# Substitutions in a helical minibinder against ribosomal protein bS16

The binder covers a surface of small ribosomal subunit protein bS16, from Candidatus Dojkabacteria, that includes a helix bearing both charged and nonpolar side chains and a neighbouring loop containing leucine and proline. The binder has 71 residues, forming a short leading loop and two helices. All structures and effects on binding described here come from computation, and none has been measured.

Target sequence: MVKLRLTRTGKKHAPQYRIIAISARTKRDGKALEILGHYNPMTKPSTIVINKDRVKYWLENGAQPTDTVANMLVKEGILPKPADKKQFSKQPGRKKQEREQAKAAAAKTEQPAEAAAE

Starting binder sequence: SDDDYTEEQLRDQVELYFRMARHHYRQYLRNRRDGRLGRMYWRRYLRAKRMFRRARRAYRRKVARRLARNQ

Folding the sequences together gives this model.
């Protein structure tokens, strides 16, 4: 199993990070399979550089990002925001669900099927 | 809101989750006789499929809003 995680680099008082793909079997200090980018939290705004194609490749092959990396991928627009877990625990009422279904049905009649083919 | 992502970002999210779901479905087929591992890949497939549908809905809404503005 492959994980996508941060590894700290840089000097004291200047922390920097690399985003890496690494086997779950590899020791904490073991060699990464690939360097996917870097993160500098000390710049304003913070610097995030991600090789999007390589991150997508690993995700498509079942790599699991840590929560920290997943949050970065959301900020960069690679992954959508994780919205559903809290809403499921508060389960909306039946009347609200019926209103949402009615709105979805109206939206379906307006969706551009030809644009989706592109 | 759909304003958090560009139309291109949403389209890329749709493609990514489609490919992730395909990978997990293939892994489910390869491991379905292993009850625990099969259930794991099936759950990952269902999650990726749900995320794909959500991203596709957001993408379609953003496209529809753009087309409405261009009238």
């Amino acid at each position: 199993m492959v994980k996508l995680r941060l590894t700290r680099t840089g000097k004291k008082h200047a922390p920097q990070y690399r985003i890496i793909a690494i086997s779950a079997r590899t020791k904490r200090d073991g060699k990464a399979l690939e360097i996917l980018g870097h993160y500098n939290p000390m710049t304003k705004p913070s610097t995030i550089v991600i090789n999007k194609d390589r991150v997508k490749y690993w995700l498509e092959n079942g790599a699991q990002p840590t929560d920290t990396v997943a949050n970065m991928l959301v900020k960069e627009g690679i992954l959508p925001k994780p919205a559903d877990k809290k809403q499921f625990s508060k389960q909306p009422g039946r009347k609200k669900q019926e209103r949402e279904q009615a709105k979805a049905a109206a939206a379906k009649t307006e969706q551009p099927a030809e644009a989706a083919a592109e | 809101s759909d304003d958090d992502y560009t139309e291109e970002q949403l389209r890329d999210q749709v493609e990514l989750y489609f490919r992730m779901a395909r990978h997990h479905y293939r892994q489910y087929l390869r491991n379905r006789r292993d009850g625990r591992l099969g259930r794991m890949y099936w759950r990952r497939y269902l999650r990726a499929k749900r995320m794909f549908r959500r991203a596709r809905r957001a993408y379609r809404r953003k496209v529809a809003r753009r087309l409405a503005r261009n009238q």

At the start, binder helix 1 lies across the target helix, with L16 against target K56 and L59, and with D12 and R19 forming salt bridges to target K56 and E60. Binder Y5, Q13 and Y17 meet the target loop around G77 to K81, which helix 2 also reaches through M51 and R54. Each design is made from, and compared with, the parent sequence, meaning the best one so far.

## R54Y

With R54Y, predicted binding is stronger. The arginine, in helix 2, donates a hydrogen bond to the backbone of target K81, whereas the tyrosine rests against target P80 and F88. The pose shifts, bringing binder M51 against F88 and taking binder D4 out of its packing with K81.

Proline and phenylalanine both offer nonpolar rings, which probably suit an aromatic partner better than a flexible, charged one. R54Y enters the parent sequence.

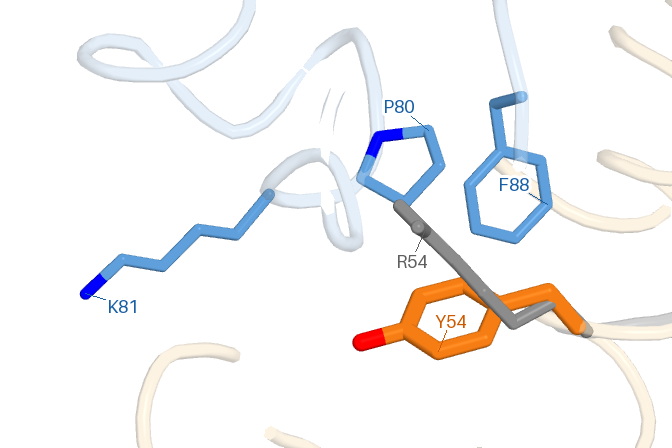
R54Y beside target P80, K81 and F88, with the old binder laid onto the new pose, the old side chain gray, the new one orange and target residues blue. Here and below, any dashes link polar atoms that lie close in one sampled model; only those that persist from model to model count as bonds in the text.

## L16V/R50G

L16V/R50G makes predicted binding far weaker, and no reliable pose emerges. In the parent, L16 of helix 1 sits against target K56, L59 and E60, while R50 of helix 2 touches target F88 and hydrogen-bonds to the backbone of K90.

Valine has less reach than leucine, glycine has no side chain, and both are poorer helix formers than the residues they replace. Either change could be responsible, and neither is kept.

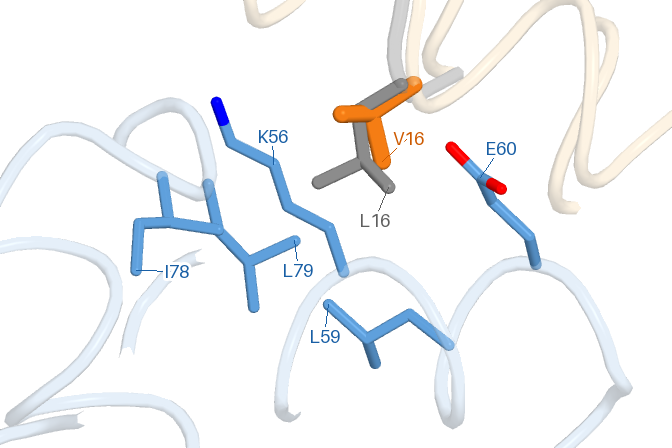
L16V with target K56, L59, E60, I78 and L79.

## M51R

Predicted binding is much weaker for M51R. The methionine in helix 2 lies against target F88, which the arginine only grazes. The pose moves, and binder Y54 loses target P80, R43 loses Q91, and W42 loses Q97.

A charged group seems ill suited to this nonpolar patch, and the lysine- and arginine-rich target segment nearby may repel it. The parent keeps M51.

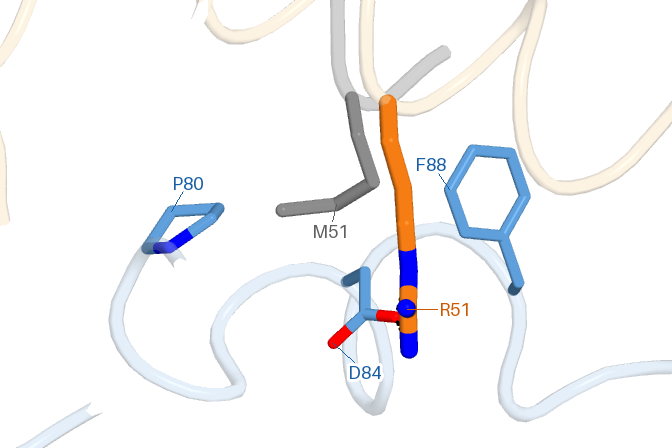
M51R with target P80, D84 and F88.

## D12W/H24S

The D12W/H24S design has far weaker predicted binding. In helix 1, the salt bridge from D12 to target K56 gives way to a tryptophan lying against target K52, K56 and I78. H24 only brushes target G62 and Q64, and serine makes no lasting contact.

Binder E15 takes up a salt bridge with K56, but Y5 loses its hydrogen bond to the target V74 backbone, Q13 loses L79, and L16 loses E60. The bulky indole may be unsettling its neighbours, although a contribution from H24S cannot be excluded. Both substitutions are dropped.

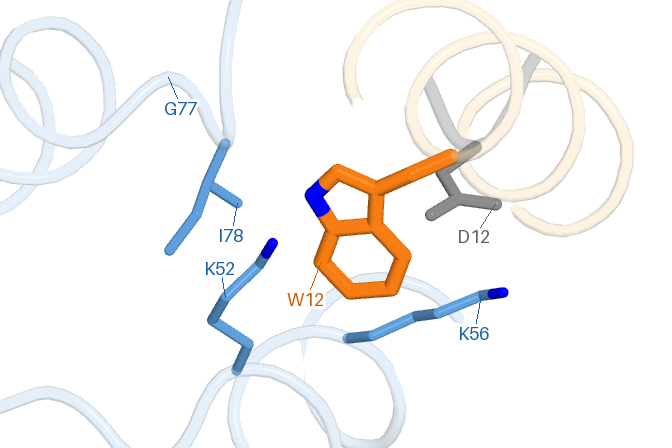
D12W with target K52, K56, G77 and I78.

## H23F/R47Y

H23F/R47Y strengthens predicted binding. In helix 1, H23 touches target E60 and N61 and hydrogen-bonds to the N61 backbone; phenylalanine gives up that bond but covers E60, N61 and G62. In helix 2, R47 hydrogen-bonds to the backbone of target F88, and tyrosine instead stacks its bulk against that residue.

Both changes exchange a hydrogen bond for nonpolar contact. Glycine leaves the backbone exposed at the end of the target helix, which may give a flat ring a good resting place. This design cannot divide the credit, and both substitutions join R54Y in the parent sequence.

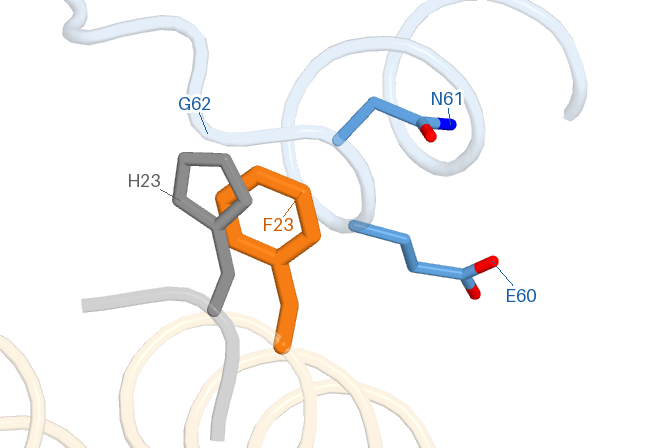
H23F with target E60, N61 and G62.

## R50Y

R50Y leaves predicted binding about the same. In the current parent, R50 of helix 2 makes only glancing contact with target F88. Tyrosine lies against Q87 and F88 and hydrogen-bonds to Q87, while binder M51 loses its contact with F88.

The gain and loss may cancel, with one side chain displacing another from the same target ring. The parent is unchanged.

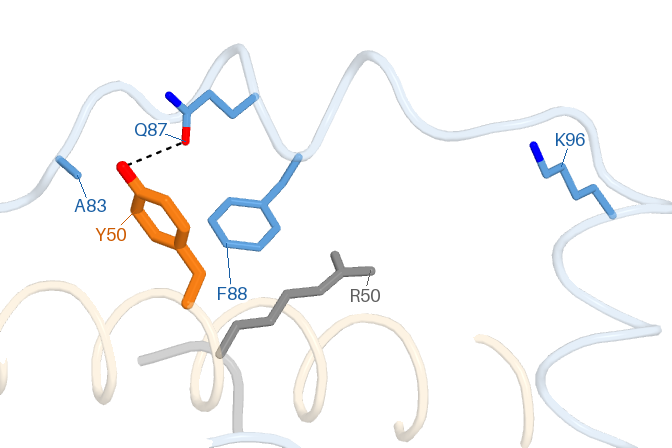
R50Y with target A83, Q87, F88 and K96.

## E15I/K49L

For E15I/K49L, predicted binding is essentially unchanged. Neither E15 in helix 1 nor K49 in helix 2 has a steady target partner. Isoleucine just reaches target A113, and leucine finds nothing. The pose shifts, separating binder R43 from target Q91 and M51 from F88.

Nonpolar side chains have little to offer where there is no surface to bury them against. Neither is carried forward.

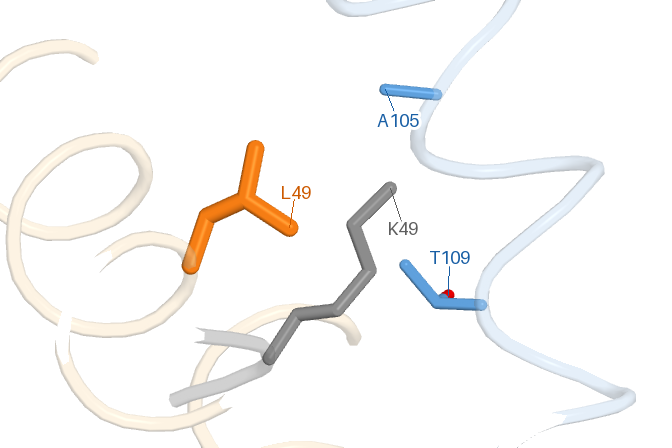
K49L with target A105 and T109.

## Q13R/Y45L

Predicted binding is far weaker with Q13R/Y45L, and the binder can no longer be placed with confidence. In the parent, Q13 of helix 1 hydrogen-bonds to the backbone of target G77 and nestles against L79 and P80. Y45 of helix 2 touches Q111 in the target's tail.

Arginine can donate hydrogen bonds, but its length and charge may not fit the space glutamine occupies. With two changes and no dependable structure, that remains a guess. The design is set aside.

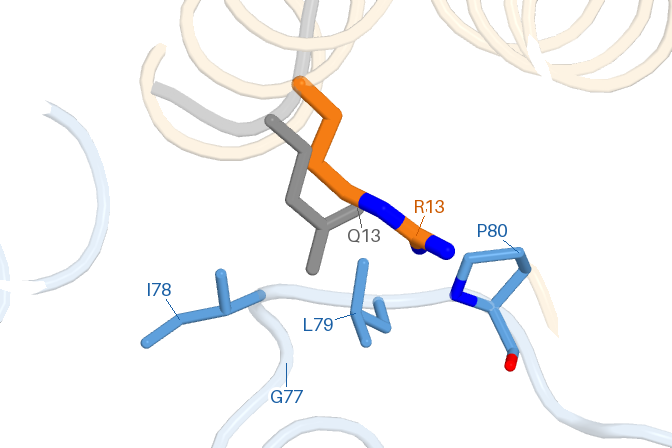
Q13R with target G77, I78, L79 and P80.

## Q13L/R19V

Q13L/R19V also gives much weaker predicted binding, with no trustworthy pose. Both positions are in helix 1. Leucine cannot make the hydrogen bond from Q13 to target G77, and valine can neither form the salt bridge from R19 to target E60 nor match its reach.

Two polar links that may hold the helix in register are removed together, so their shares of the loss are unknown. Q13 and R19 stay.

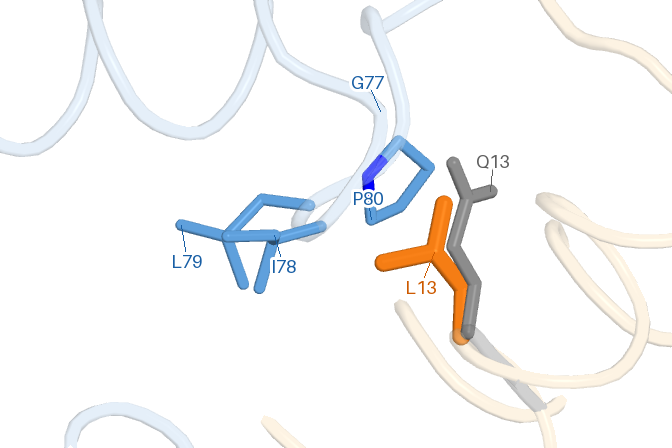
Q13L with target G77, I78, L79 and P80, the variant laid onto the earlier design's pose.

## L16A/R50W

With L16A/R50W, predicted binding becomes far weaker and the placement of the binder is uncertain. Alanine removes most of the side chain that meets target K56, L59 and E60. Tryptophan replaces an arginine that only skims target F88.

Since position 50 tolerates tyrosine, suspicion falls on the shortened residue 16, as it could for L16V/R50G. Tryptophan is larger than tyrosine, however, and may cause trouble of its own. Neither change is kept.

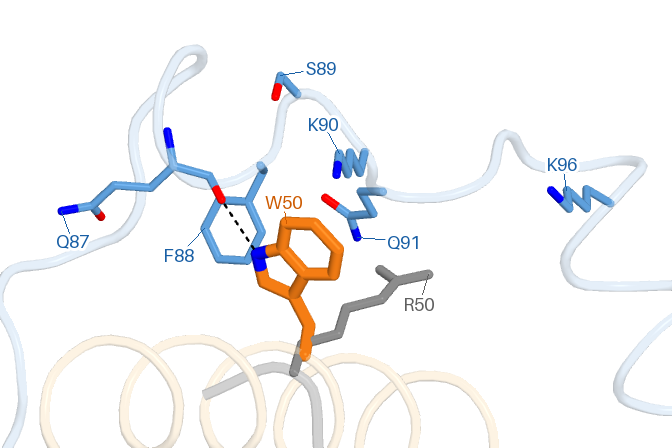
R50W with target Q87, F88, S89, K90, Q91 and K96.

## E15I

On its own, E15I makes no appreciable difference to predicted binding. Neither glutamate nor isoleucine holds a steady target contact from this helix 1 position. The result agrees with E15I/K49L and suggests that position 15 lies outside the working interface. The parent retains E15.

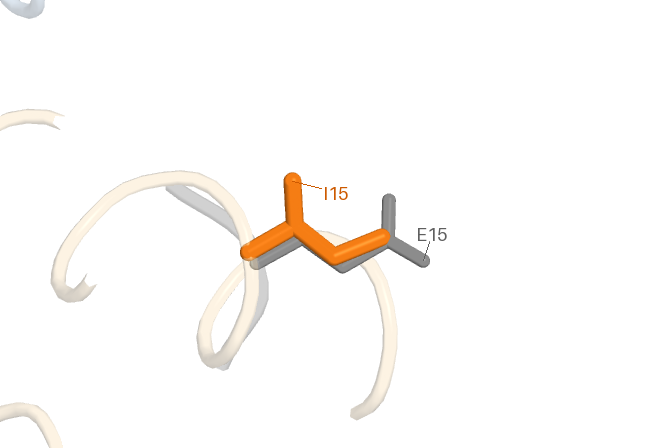
E15I, with no target residue close enough to be drawn.

## R22K/Y47H

Predicted binding stays about level for R22K/Y47H. Position 22 in helix 1 has no steady partner as either arginine or lysine. Histidine at 47 gives up the tyrosine's contact with target F88, and binder M51 and R43 also let go of F88 and Q91, respectively.

These contacts appear dispensable here. That also suggests the damage from M51R involves more than losing F88. The parent stands.

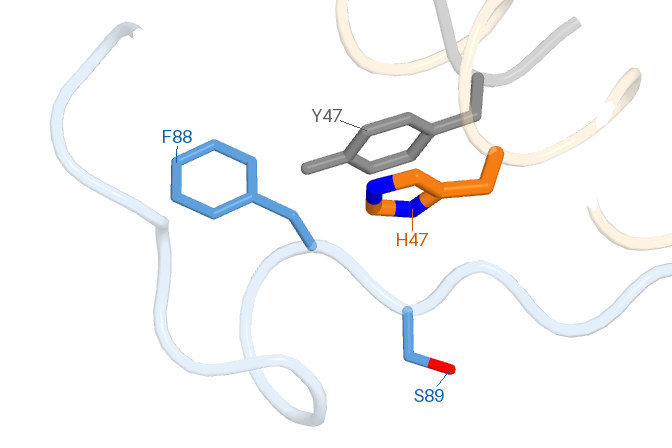
Y47H with target F88 and S89.

## G38A/Y47R

G38A/Y47R has little effect on predicted binding. In helix 2, G38 lightly touches target Q101 and Y47 rests on F88, while neither replacement keeps a steady contact. The pose shifts, and binder W42 and R43 lose target E100 and Q91, respectively.

Restoring the original arginine at 47 costs nothing evident, so H23F is the likelier source of the earlier gain. The accompanying G38A keeps this from being a clean test. Neither substitution is adopted.

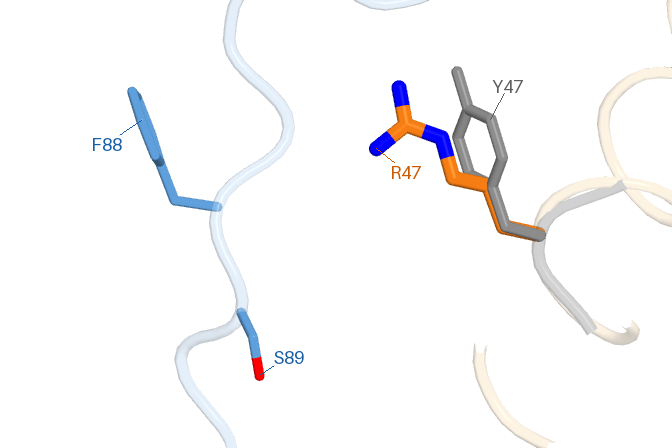
Y47R with target F88 and S89.

## L16W/Y54A

The predicted binding of L16W/Y54A is far weaker, and the complex has no well-defined pose. Tryptophan puts a much larger group where L16 meets target K56, L59 and E60. Alanine strips away Y54, which in this parent touches target P80, A83 and F88 and hydrogen-bonds to the K81 backbone.

Crowding at the first site and an empty space at the second are both plausible causes. The design is discarded.

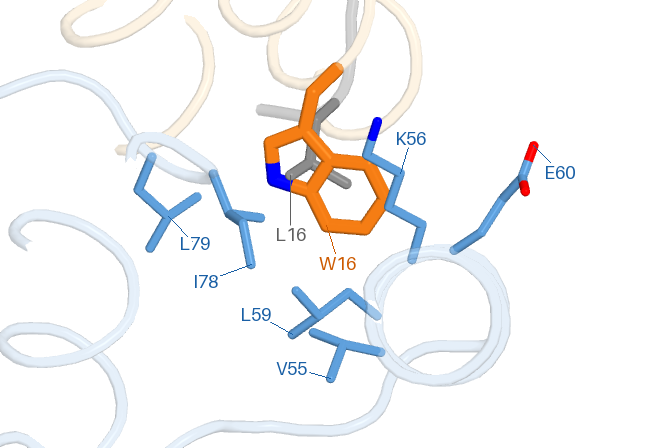
L16W with target V55, K56, L59, E60, I78 and L79.

## Y17F

Y17F weakens predicted binding. Both rings lie against target L79 and P80 from helix 1. Around them, binder M20 gains contact with target F88, but Q13 loses L79, M51 loses F88, and Y54 loses A83.

The only chemical difference is the hydroxyl, which has no identified hydrogen bond to the target, so the contacts do not fully explain the result. It may help position neighbouring side chains. Y17 is retained.

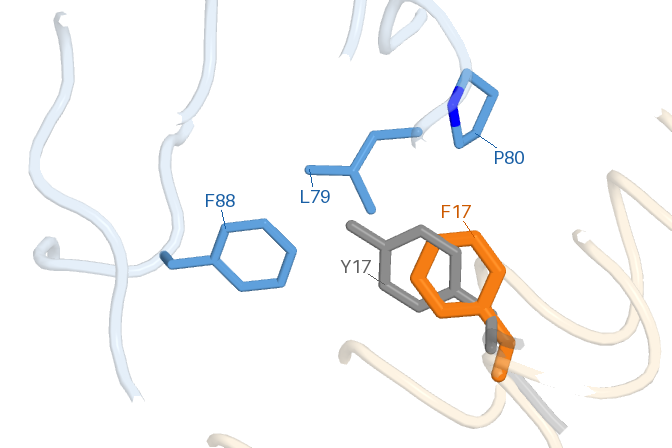
Y17F with target L79, P80 and F88.

## L16F

L16F alone makes predicted binding much weaker, leaving no credible pose. The leucine it replaces fits against target K56, L59 and E60, and phenylalanine is similarly nonpolar but larger and more rigid.

This design isolates position 16. Together with the paired designs containing valine, alanine and tryptophan, it suggests a site that depends on leucine's size and shape as well as its hydrophobicity. L16 stays.

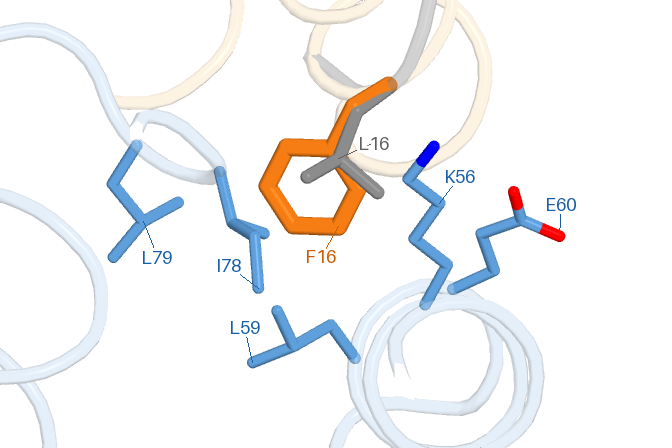
L16F with target K56, L59, E60, I78 and L79, the variant laid onto the earlier design's pose.

## Y45S

Predicted binding holds steady with Y45S. Serine loses the contact from this helix 2 position to target Q111, and binder W42 loses E100 and A104 while R43 loses Q91.

These contacts toward the target's tail seem to contribute little. The tolerance also points to Q13R as the likelier problem in Q13R/Y45L, though leucine at 45 is not tested alone. The parent is unchanged.

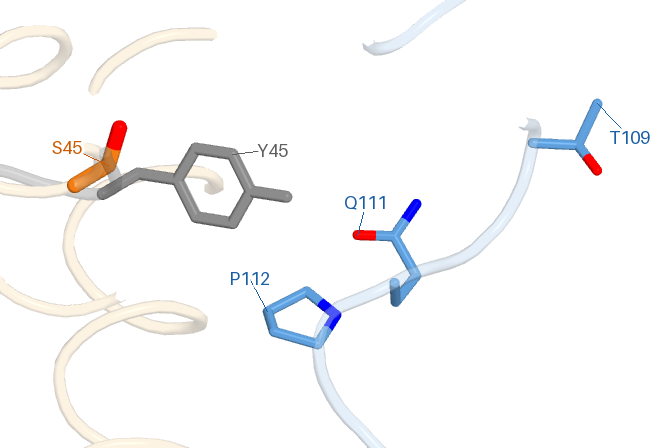
Y45S with target T109, Q111 and P112.

## The resulting binder and its interface

The best design overall is H23F/R47Y/R54Y. Its predicted binding is far stronger than that of the starting binder, and its interface is modelled with confidence.

Final binder sequence: SDDDYTEEQLRDQVELYFRMARFHYRQYLRNRRDGRLGRMYWRRYLYAKRMFRYARRAYRRKVARRLARNQ

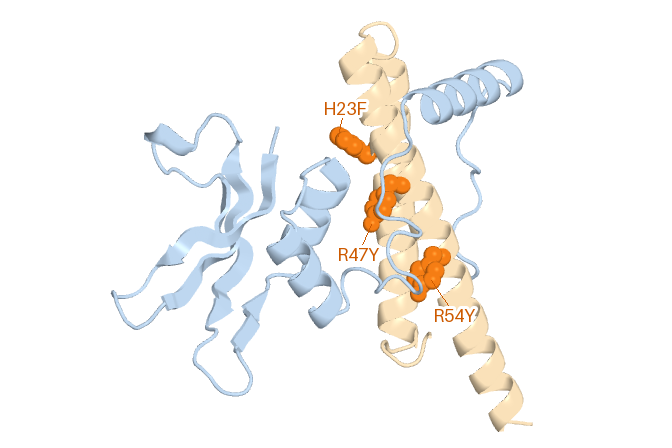
The whole final complex, with the target pale blue, the binder pale orange and the substituted side chains at 23, 47 and 54 as orange spheres.

Along the target helix, the predictions favor leucine at binder position 16, against K56, L59 and E60, flanked by acidic D12 and basic R19 facing their opposite charges. At the end of that helix they favor phenylalanine at 23. Only position 16 among these is tested singly.

On the target loop from G77 to F88, they favor tyrosine at 54 and 17, an uncharged methionine at 51 and, on evidence from paired substitutions, glutamine at 13 for its backbone hydrogen bond. Binder Y5 also bonds to the target backbone here, but is never varied.

The changes to avoid are resizing L16, placing arginine at 51, removing the Y17 hydroxyl and, less certainly, trading the polar links of helix 1 for nonpolar side chains. Positions 15, 22, 38, 45, 47 and 49 tolerate the replacements tried on the later parent, as does 50 with tyrosine, but none of those replacements strengthens predicted binding.